Client: How does a small protein grip a surface crowded with both acids and arginines, with only a few nonpolar side chains among them? That is the problem at this site on a DUF218 domain-containing protein from Synechococcaceae.

The target sequence is: MRWRKPPALVALAAVAASGWLAWPWLAPTLWPAAGGAAIVVLSEDPRRTTAALDLWQQDPTRQLVIQGFPYLQGIARRQIAARQPGPAALARVTTLTCGVDTVGQLTCLADWIRSQSGSLPLGQVTLVTDQPHLPRAQTIAEIVLGAKGIRVEGLGVPIDEPAENPLRRLRDQLRSQFWRATGWDGRLRP

The starting design, an 84-residue minibinder, is: MSVKWGPGKYTRDEAIDRLNDALSAMPGLPSSAFGFIFSDPEIEEEALRVARESESKEEAVRRLREVFEKHREKFEEYRRRHRD

Co-folded model of the target and the binder:
Amino acid sequence: MRWRKPPALVALAAVAASGWLAWPWLAPTLWPAAGGAAIVVLSEDPRRTTAALDLWQQDPTRQLVIQGFPYLQGIARRQIAARQPGPAALARVTTLTCGVDTVGQLTCLADWIRSQSGSLPLGQVTLVTDQPHLPRAQTIAEIVLGAKGIRVEGLGVPIDEPAENPLRRLRDQLRSQFWRATGWDGRLRP
Amino acid sequence: MSVKWGPGKYTRDEAIDRLNDALSAMPGLPSSAFGFIFSDPEIEEEALRVARESESKEEAVRRLREVFEKHREKFEEYRRRHRD
Repeated sequence: MRWRKPPALVALAAVAASGWLAWPWLAPTLWPAAGGAAIVVLSEDPRRTTAALDLWQQDPTRQLVIQGFPYLQGIARRQIAARQPGPAALARVTTLTCGVDTVGQLTCLADWIRSQSGSLPLGQVTLVTDQPHLPRAQTIAEIVLGAKGIRVEGLGVPIDEPAENPLRRLRDQLRSQFWRATGWDGRLRP
Repeated sequence: MSVKWGPGKYTRDEAIDRLNDALSAMPGLPSSAFGFIFSDPEIEEEALRVARESESKEEAVRRLREVFEKHREKFEEYRRRHRD
């Protein structure tokens, strides 16, 4: 029936939606964000912070962002002090305590990076977390940061824990894309 | 980070550092164990008391294991929720 062209409109909508969903992985190549590098640790366990500090010490001109819970701030400050960074390097250290789960932490990070973009533009982030957790955390970070052209790399800390359920990764992909559309991280319960 | 064990008076920050040293020495400790201790003020107080009172790391590890066993059901619930 020539009057019924819903397949063409549906196909155009599907192409547009697919492009929008894929944009976080295209933008870092096509429209790379200008700016420096940051190391971001999702710090629930001080062992992750140790790995992030080891990496940061190799080149402390990078920003260091400790995304974690308040109970880790004292430990992290003492770990940093023990490495005796100079004042300029120490000024590049930031702690964030926002977000109660991985999606919340990384969307909060994305909001913080955006708020600093006029004075502290970032083009690249190295995300530090446990190896079993990394595939999910890195996917979330790619979605919430990549649409702005920020490249994301991951560093997994080995621990004696099994690989995560891949359905959790899918759920958090959907939550992260929902955040891109709405500004809400999709958490149904506080 | 160097932690000294022995008798003494310890600030909250020093107790937290001792707690971290002892927890990091426990075999098979899941990464969520640190978050679990601080998720409940009662459990936090118990763990920090162990960290302040213990005269050796070995004593602290033994007593912390007892804290985790005492709250095992809550810990397993926290682990399920956190790994999610």

Consultant: Charged groups give up water when they enter an interface, so they generally need polar partners in return, while nonpolar groups need a close fit. Every structure here, and every verdict on whether a mutation helps, hurts or leaves binding alone, is computed rather than measured. Each candidate is built on the best design so far, called the reference, and compared with it.

Client: What happens with I16V and H82N in the binder?

Consultant: This candidate is expected to be a stronger binder, and it becomes the reference. In the binder's first helix, valine rests against the target's I75, as the larger isoleucine does. Position 82, in the fourth helix, has no lasting contact either way. The contacts don't explain the gain, and neither mutation can take the credit alone.

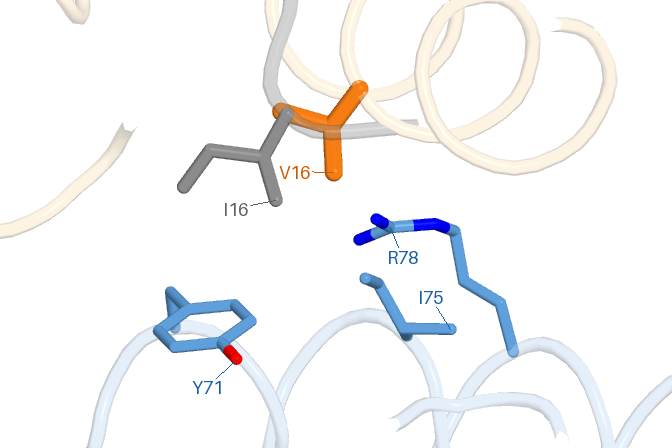
I16V near the target's Y71, I75 and R78, with the old side chain in gray, the new one in orange and target residues in blue. In every panel, a dashed line is a polar contact in that particular model; only those that persist from model to model count as bonds in the text.

Client: What about F38L?

Consultant: A weaker binder is expected, so F38 stays. Both side chains reach from the second helix to the target's Y71. A plausible reading is that a flat aromatic ring fits against that tyrosine better than a branched leucine does.

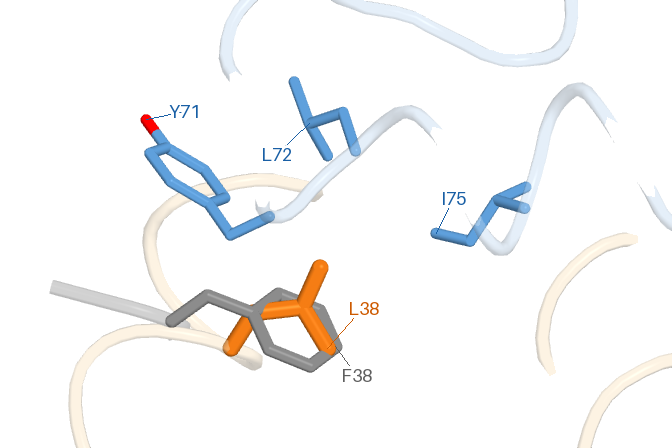
F38L with the target's Y71, L72 and I75.

Client: And F34W, in the same helix?

Consultant: That is expected to be a stronger binder, and it is carried forward. Phenylalanine lies against the target's D45 and P46, while tryptophan keeps those contacts and extends to R47 and Y71. Its larger ring system probably covers more of this patch, where proline and the long arginine side chain both offer good surfaces for an aromatic ring.

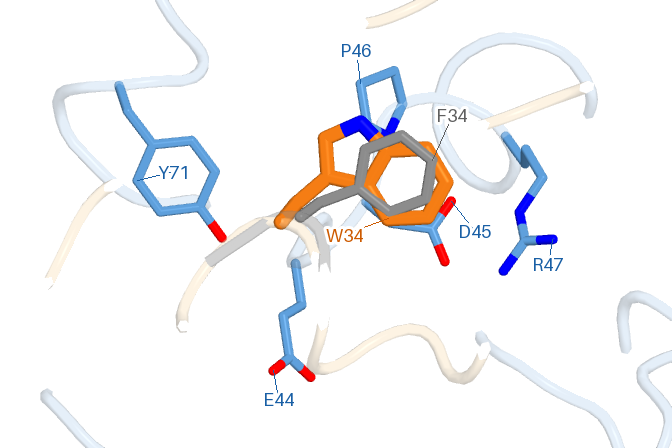
F34W with the target's E44, D45, P46, R47 and Y71.

Client: How does W34Y fare together with R80E?

Consultant: The pair is expected to give a weaker binder, and neither mutation is kept. Tyrosine still meets the target's D45 and P46 but no longer reaches R47 or Y71. In the fourth helix, where R80 has no stable contact, E80 makes a backbone hydrogen bond to the target's R168. Meanwhile the binder's R83 loses its own bond to that arginine, and its D84 loses bonds to the target's T102 and R136. Either region could account for the decline.

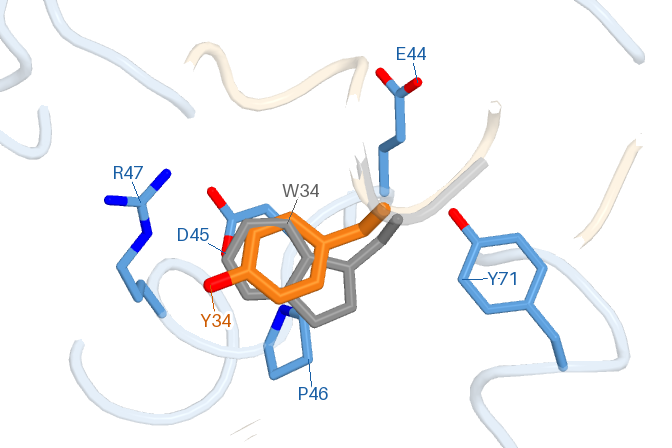
W34Y with the target's E44, D45, P46, R47 and Y71.

Client: What does S32D do?

Consultant: It is expected to make a stronger binder and joins the reference. This loop position only grazes the target's E44, before and after. Hydrogen bonds actually disappear elsewhere, from the binder's S31, G35 and R83 to the target's D45, Y71 and R168 respectively. With an acid now near another acid as well, the contacts offer no explanation.

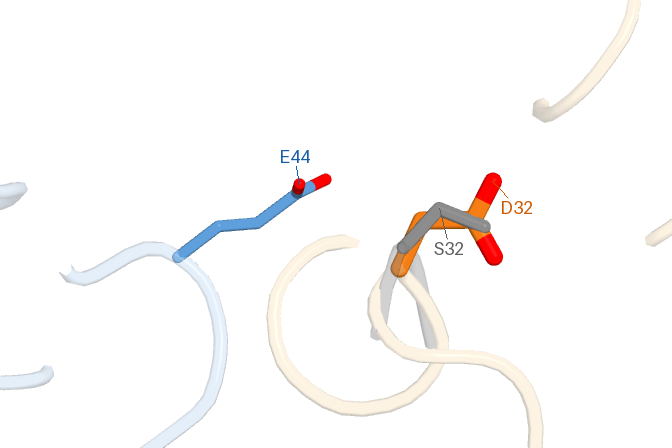
S32D beside the target's E44.

Client: And T11S?

Consultant: Predicted binding is about the same, so the reference keeps T11. Neither side chain engages the target from this loop. The binder's M1 loses contact with the target's A82, at no evident cost.

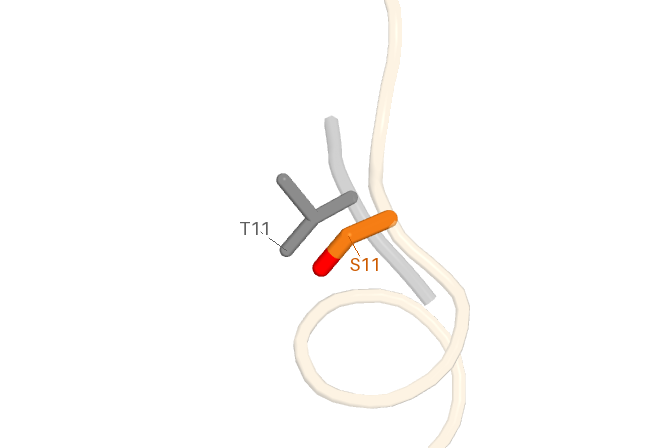
T11S, with no target residue close enough to be drawn.

Client: What comes of N20I?

Consultant: This one is expected to be a weaker binder and is set aside. From the first helix, asparagine touches the target's P46 and I75, whereas isoleucine touches only I75. The binder's V16, D17 and M1 also lose their packing against the target's I75, R78 and A82 respectively. In exchange, its W34 gains a hydrogen bond to the target's D45, and its F38 reaches I75. The branched, nonpolar side chain may disturb how the helix sits.

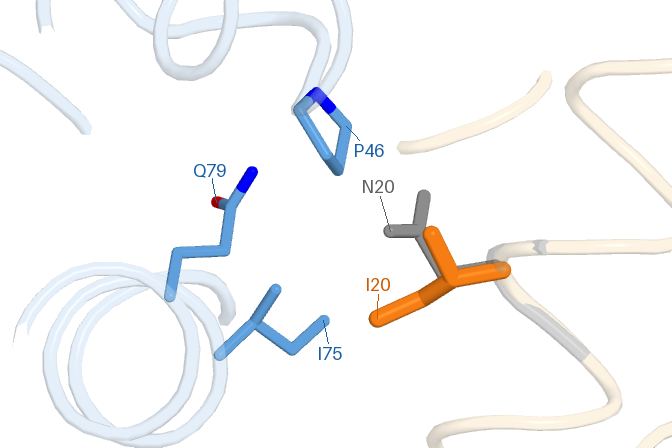
N20I with the target's P46, I75 and Q79.

Client: Suppose S2N, S24T and K74E come together?

Consultant: The result is expected to be a stronger binder, and all three are carried forward. Only position 24, in the first helix, touches the target steadily, lying against R47 as either serine or threonine. Position 2 in a loop and position 74 in the fourth helix have no consistent partner, and the binder's N20 slips off the target's I75. Threonine's extra methyl group might improve the fit, but its effect isn't isolated.

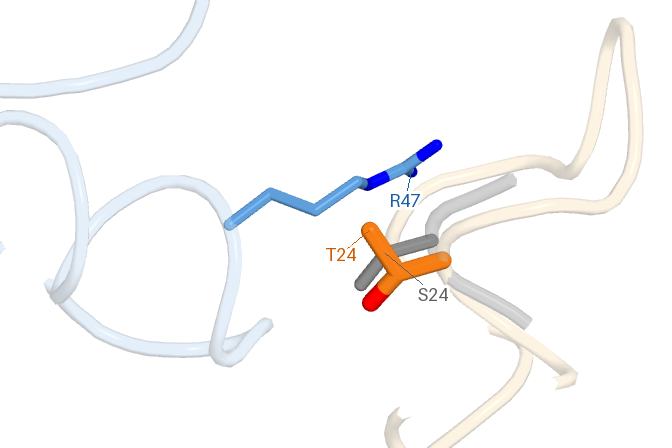
S24T beside the target's R47.

Client: What about N20M with L29Y?

Consultant: A much weaker binder is expected, and the reference stands. Methionine meets the target's P46, as asparagine does. In the loop, L29 forms a backbone hydrogen bond to the target's R47, whereas Y29 leans on that arginine and bonds to D45 instead. The binder's T24 loses the target's R47, and its M1 loses Q79 and A82, though its S31, W34 and R83 gain contacts. Tyrosine may rearrange the fit around R47, but either mutation could be responsible.

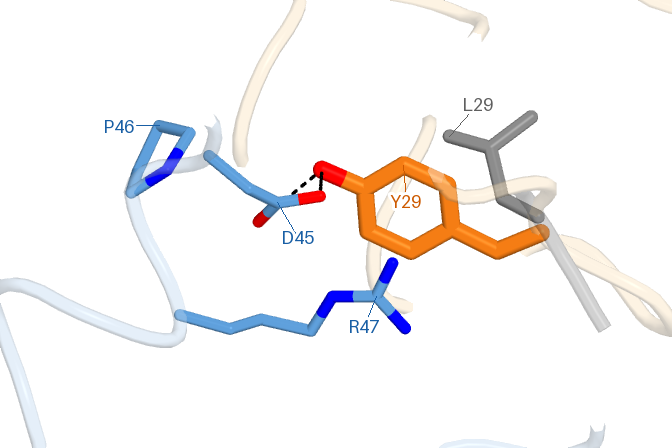
L29Y with the target's D45, P46 and R47.

Client: And W34Y on its own?

Consultant: Alone, it is expected to be a much weaker binder, so W34 remains. In this reference, tryptophan covers the target's D45, P46 and R47. Tyrosine gives up R47, and the binder's M1 comes away from the target's A82. Since phenylalanine also falls short of R47, the breadth of tryptophan seems to matter more than simply having an aromatic ring.

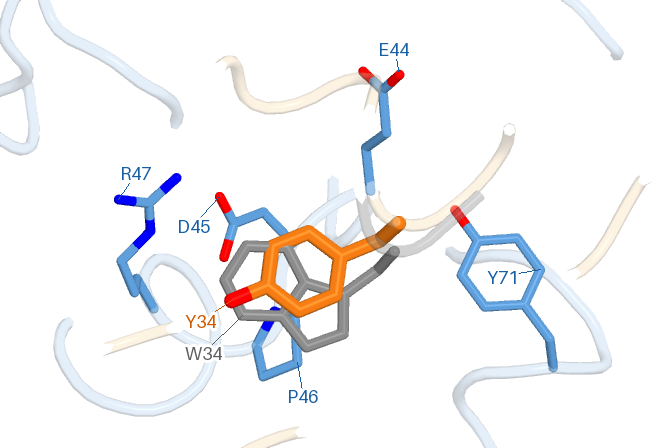
W34Y among the target's E44, D45, P46, R47 and Y71.

Client: What does D84N do at the binder's C-terminus?

Consultant: The candidate is expected to be a weaker binder and is dropped. Aspartate forms salt bridges with the target's R136 and R171, hydrogen bonds to the side chain and backbone of T102, and packs against D101. Its own backbone bonds to the target's R168 and R171. Asparagine retains only the backbone bond to R171, although the binder's N82 picks one up to R168. The two side chains are nearly the same shape, which suggests that the negative charge matters, even with the target's acidic D101 and D172 nearby.

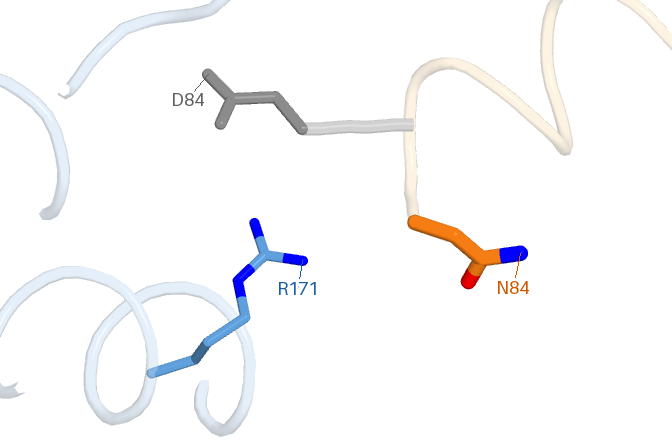
D84N beside the target's R171, with the old binder laid onto the new pose.

Client: How about D84P?

Consultant: It too is expected to be a weaker binder, leaving the reference unchanged. Proline preserves the backbone bonds to the target's R168 and R171, but not the salt bridges or the bonds to T102. The binder's S31 also loses the target's R48, while its N20 and W34 gain some packing. Backbone bonding apparently cannot replace the acidic side chain.

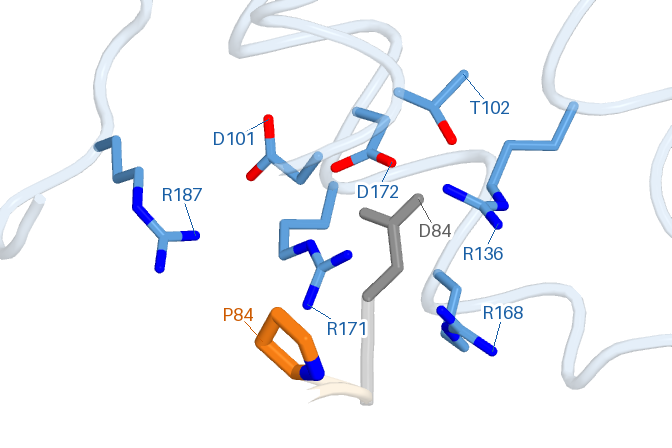
D84P with the target's D101, T102, R136, R168, R171, D172 and R187.

Client: What is the prediction for G35Y?

Consultant: It is expected to be a far weaker binder, so G35 stays. This glycine in the second helix just brushes the target's Y71, while tyrosine settles against F69. The binder's S31 gains a bond to the target's D45, its D32 moves away from E44, and its M1 loses A82. Those changes don't clearly explain so large a drop, though the added bulk may shift the helix and the neighbouring loop.

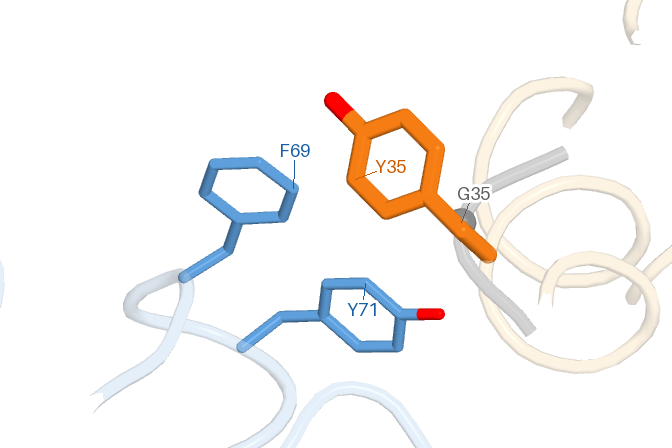
G35Y with the target's F69 and Y71.

Client: And D17I combined with S31V?

Consultant: Together they are expected to make a much weaker binder, and neither is adopted. In the first helix, isoleucine lies against the target's I75 and R78 but cannot form aspartate's salt bridge with R78. The binder's D13 loses its bridge to that arginine too. In the loop, valine keeps the backbone bond to the target's E161 and touches I159 in place of D45, but forfeits serine's hydrogen bonds to R48 and D130. Both mutations trade polar pairing for nonpolar contact, which probably leaves charges poorly satisfied, though their shares can't be separated.

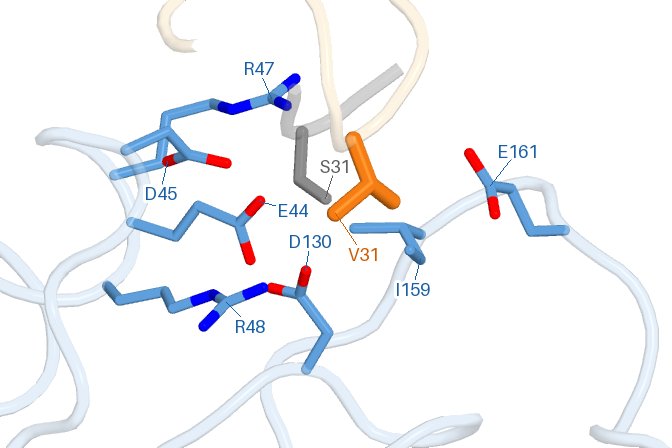
S31V with the target's D45, R48, D130, I159 and E161.

Client: How does D84L fare?

Consultant: It is expected to give a weaker binder, so D84 is retained. Leucine holds only a backbone bond to the target's R171, losing both salt bridges and the bonds to T102. The binder's R83 gains a backbone bond to the target's R168, but its M1 loses A82 and its D32 nears the acidic E161. A nonpolar side chain seems ill suited to this charged patch.

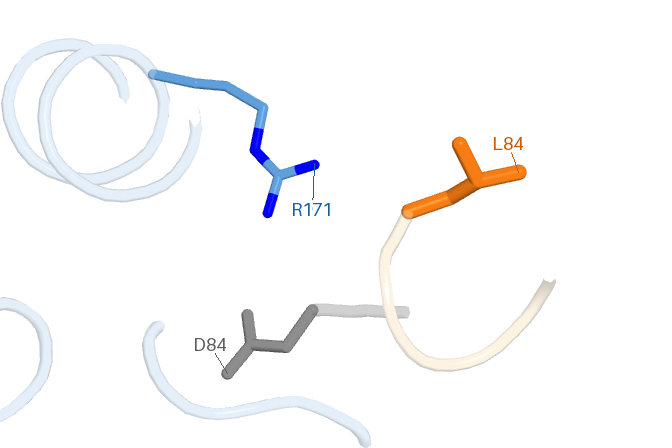
D84L beside the target's R171, with the old binder laid onto the new pose.

Client: What happens with N20H and D84S?

Consultant: A far weaker binder is expected, so the reference holds. Histidine keeps asparagine's contact with the target's P46 and adds I75. Of the aspartate's network, serine keeps only the backbone bond to the target's R171. Among other shifts, the binder's R81 comes near the target's like-charged R189, its S31 loses R48, and its M1 loses Q79 and A82. Removing the acid likely hurts, as in the other mutations at 84, but histidine may contribute.

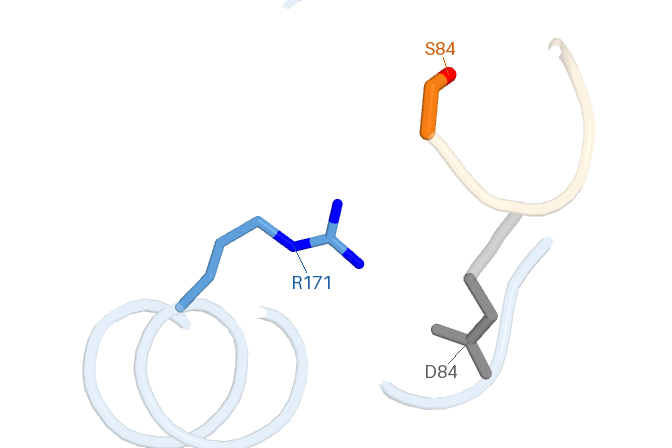
D84S beside the target's R171, with the old binder laid onto the new pose.

Client: Which design comes out best overall?

Consultant: The one carrying S2N, I16V, S24T, S32D, F34W, K74E and H82N. It is expected to be a far stronger binder than the start, and its interface is confidently predicted.

Its sequence is: MNVKWGPGKYTRDEAVDRLNDALTAMPGLPSDAWGFIFSDPEIEEEALRVARESESKEEAVRRLREVFEKHREEFEEYRRRNRD

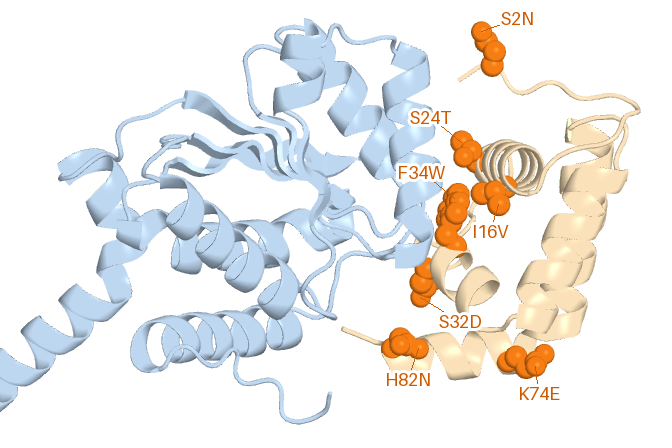
The whole final complex, with the target in pale blue, the binder in pale orange and side chains that differ from the start as orange spheres.

Client: So what does this target want from a binder?

Consultant: The predictions favor aromatic packing flanked by matched polar groups. Tryptophan at 34 covers the target's D45, P46 and R47, phenylalanine at 38 meets its Y71, and aspartate at 84 pairs with its R136 and R171. Single mutations support all three, along with asparagine at 20, glycine at 35 and, for unclear reasons, aspartate at 32. With less direct support, they favor acids at 13 and 17 facing the target's R78, serine at 31 bonding to its R48 and D130, and compact side chains at 16 and 24. They argue against shrinking the ring at 34, losing it at 38, adding bulk at 35, removing the acid at 84, or trading polar pairing for nonpolar contact.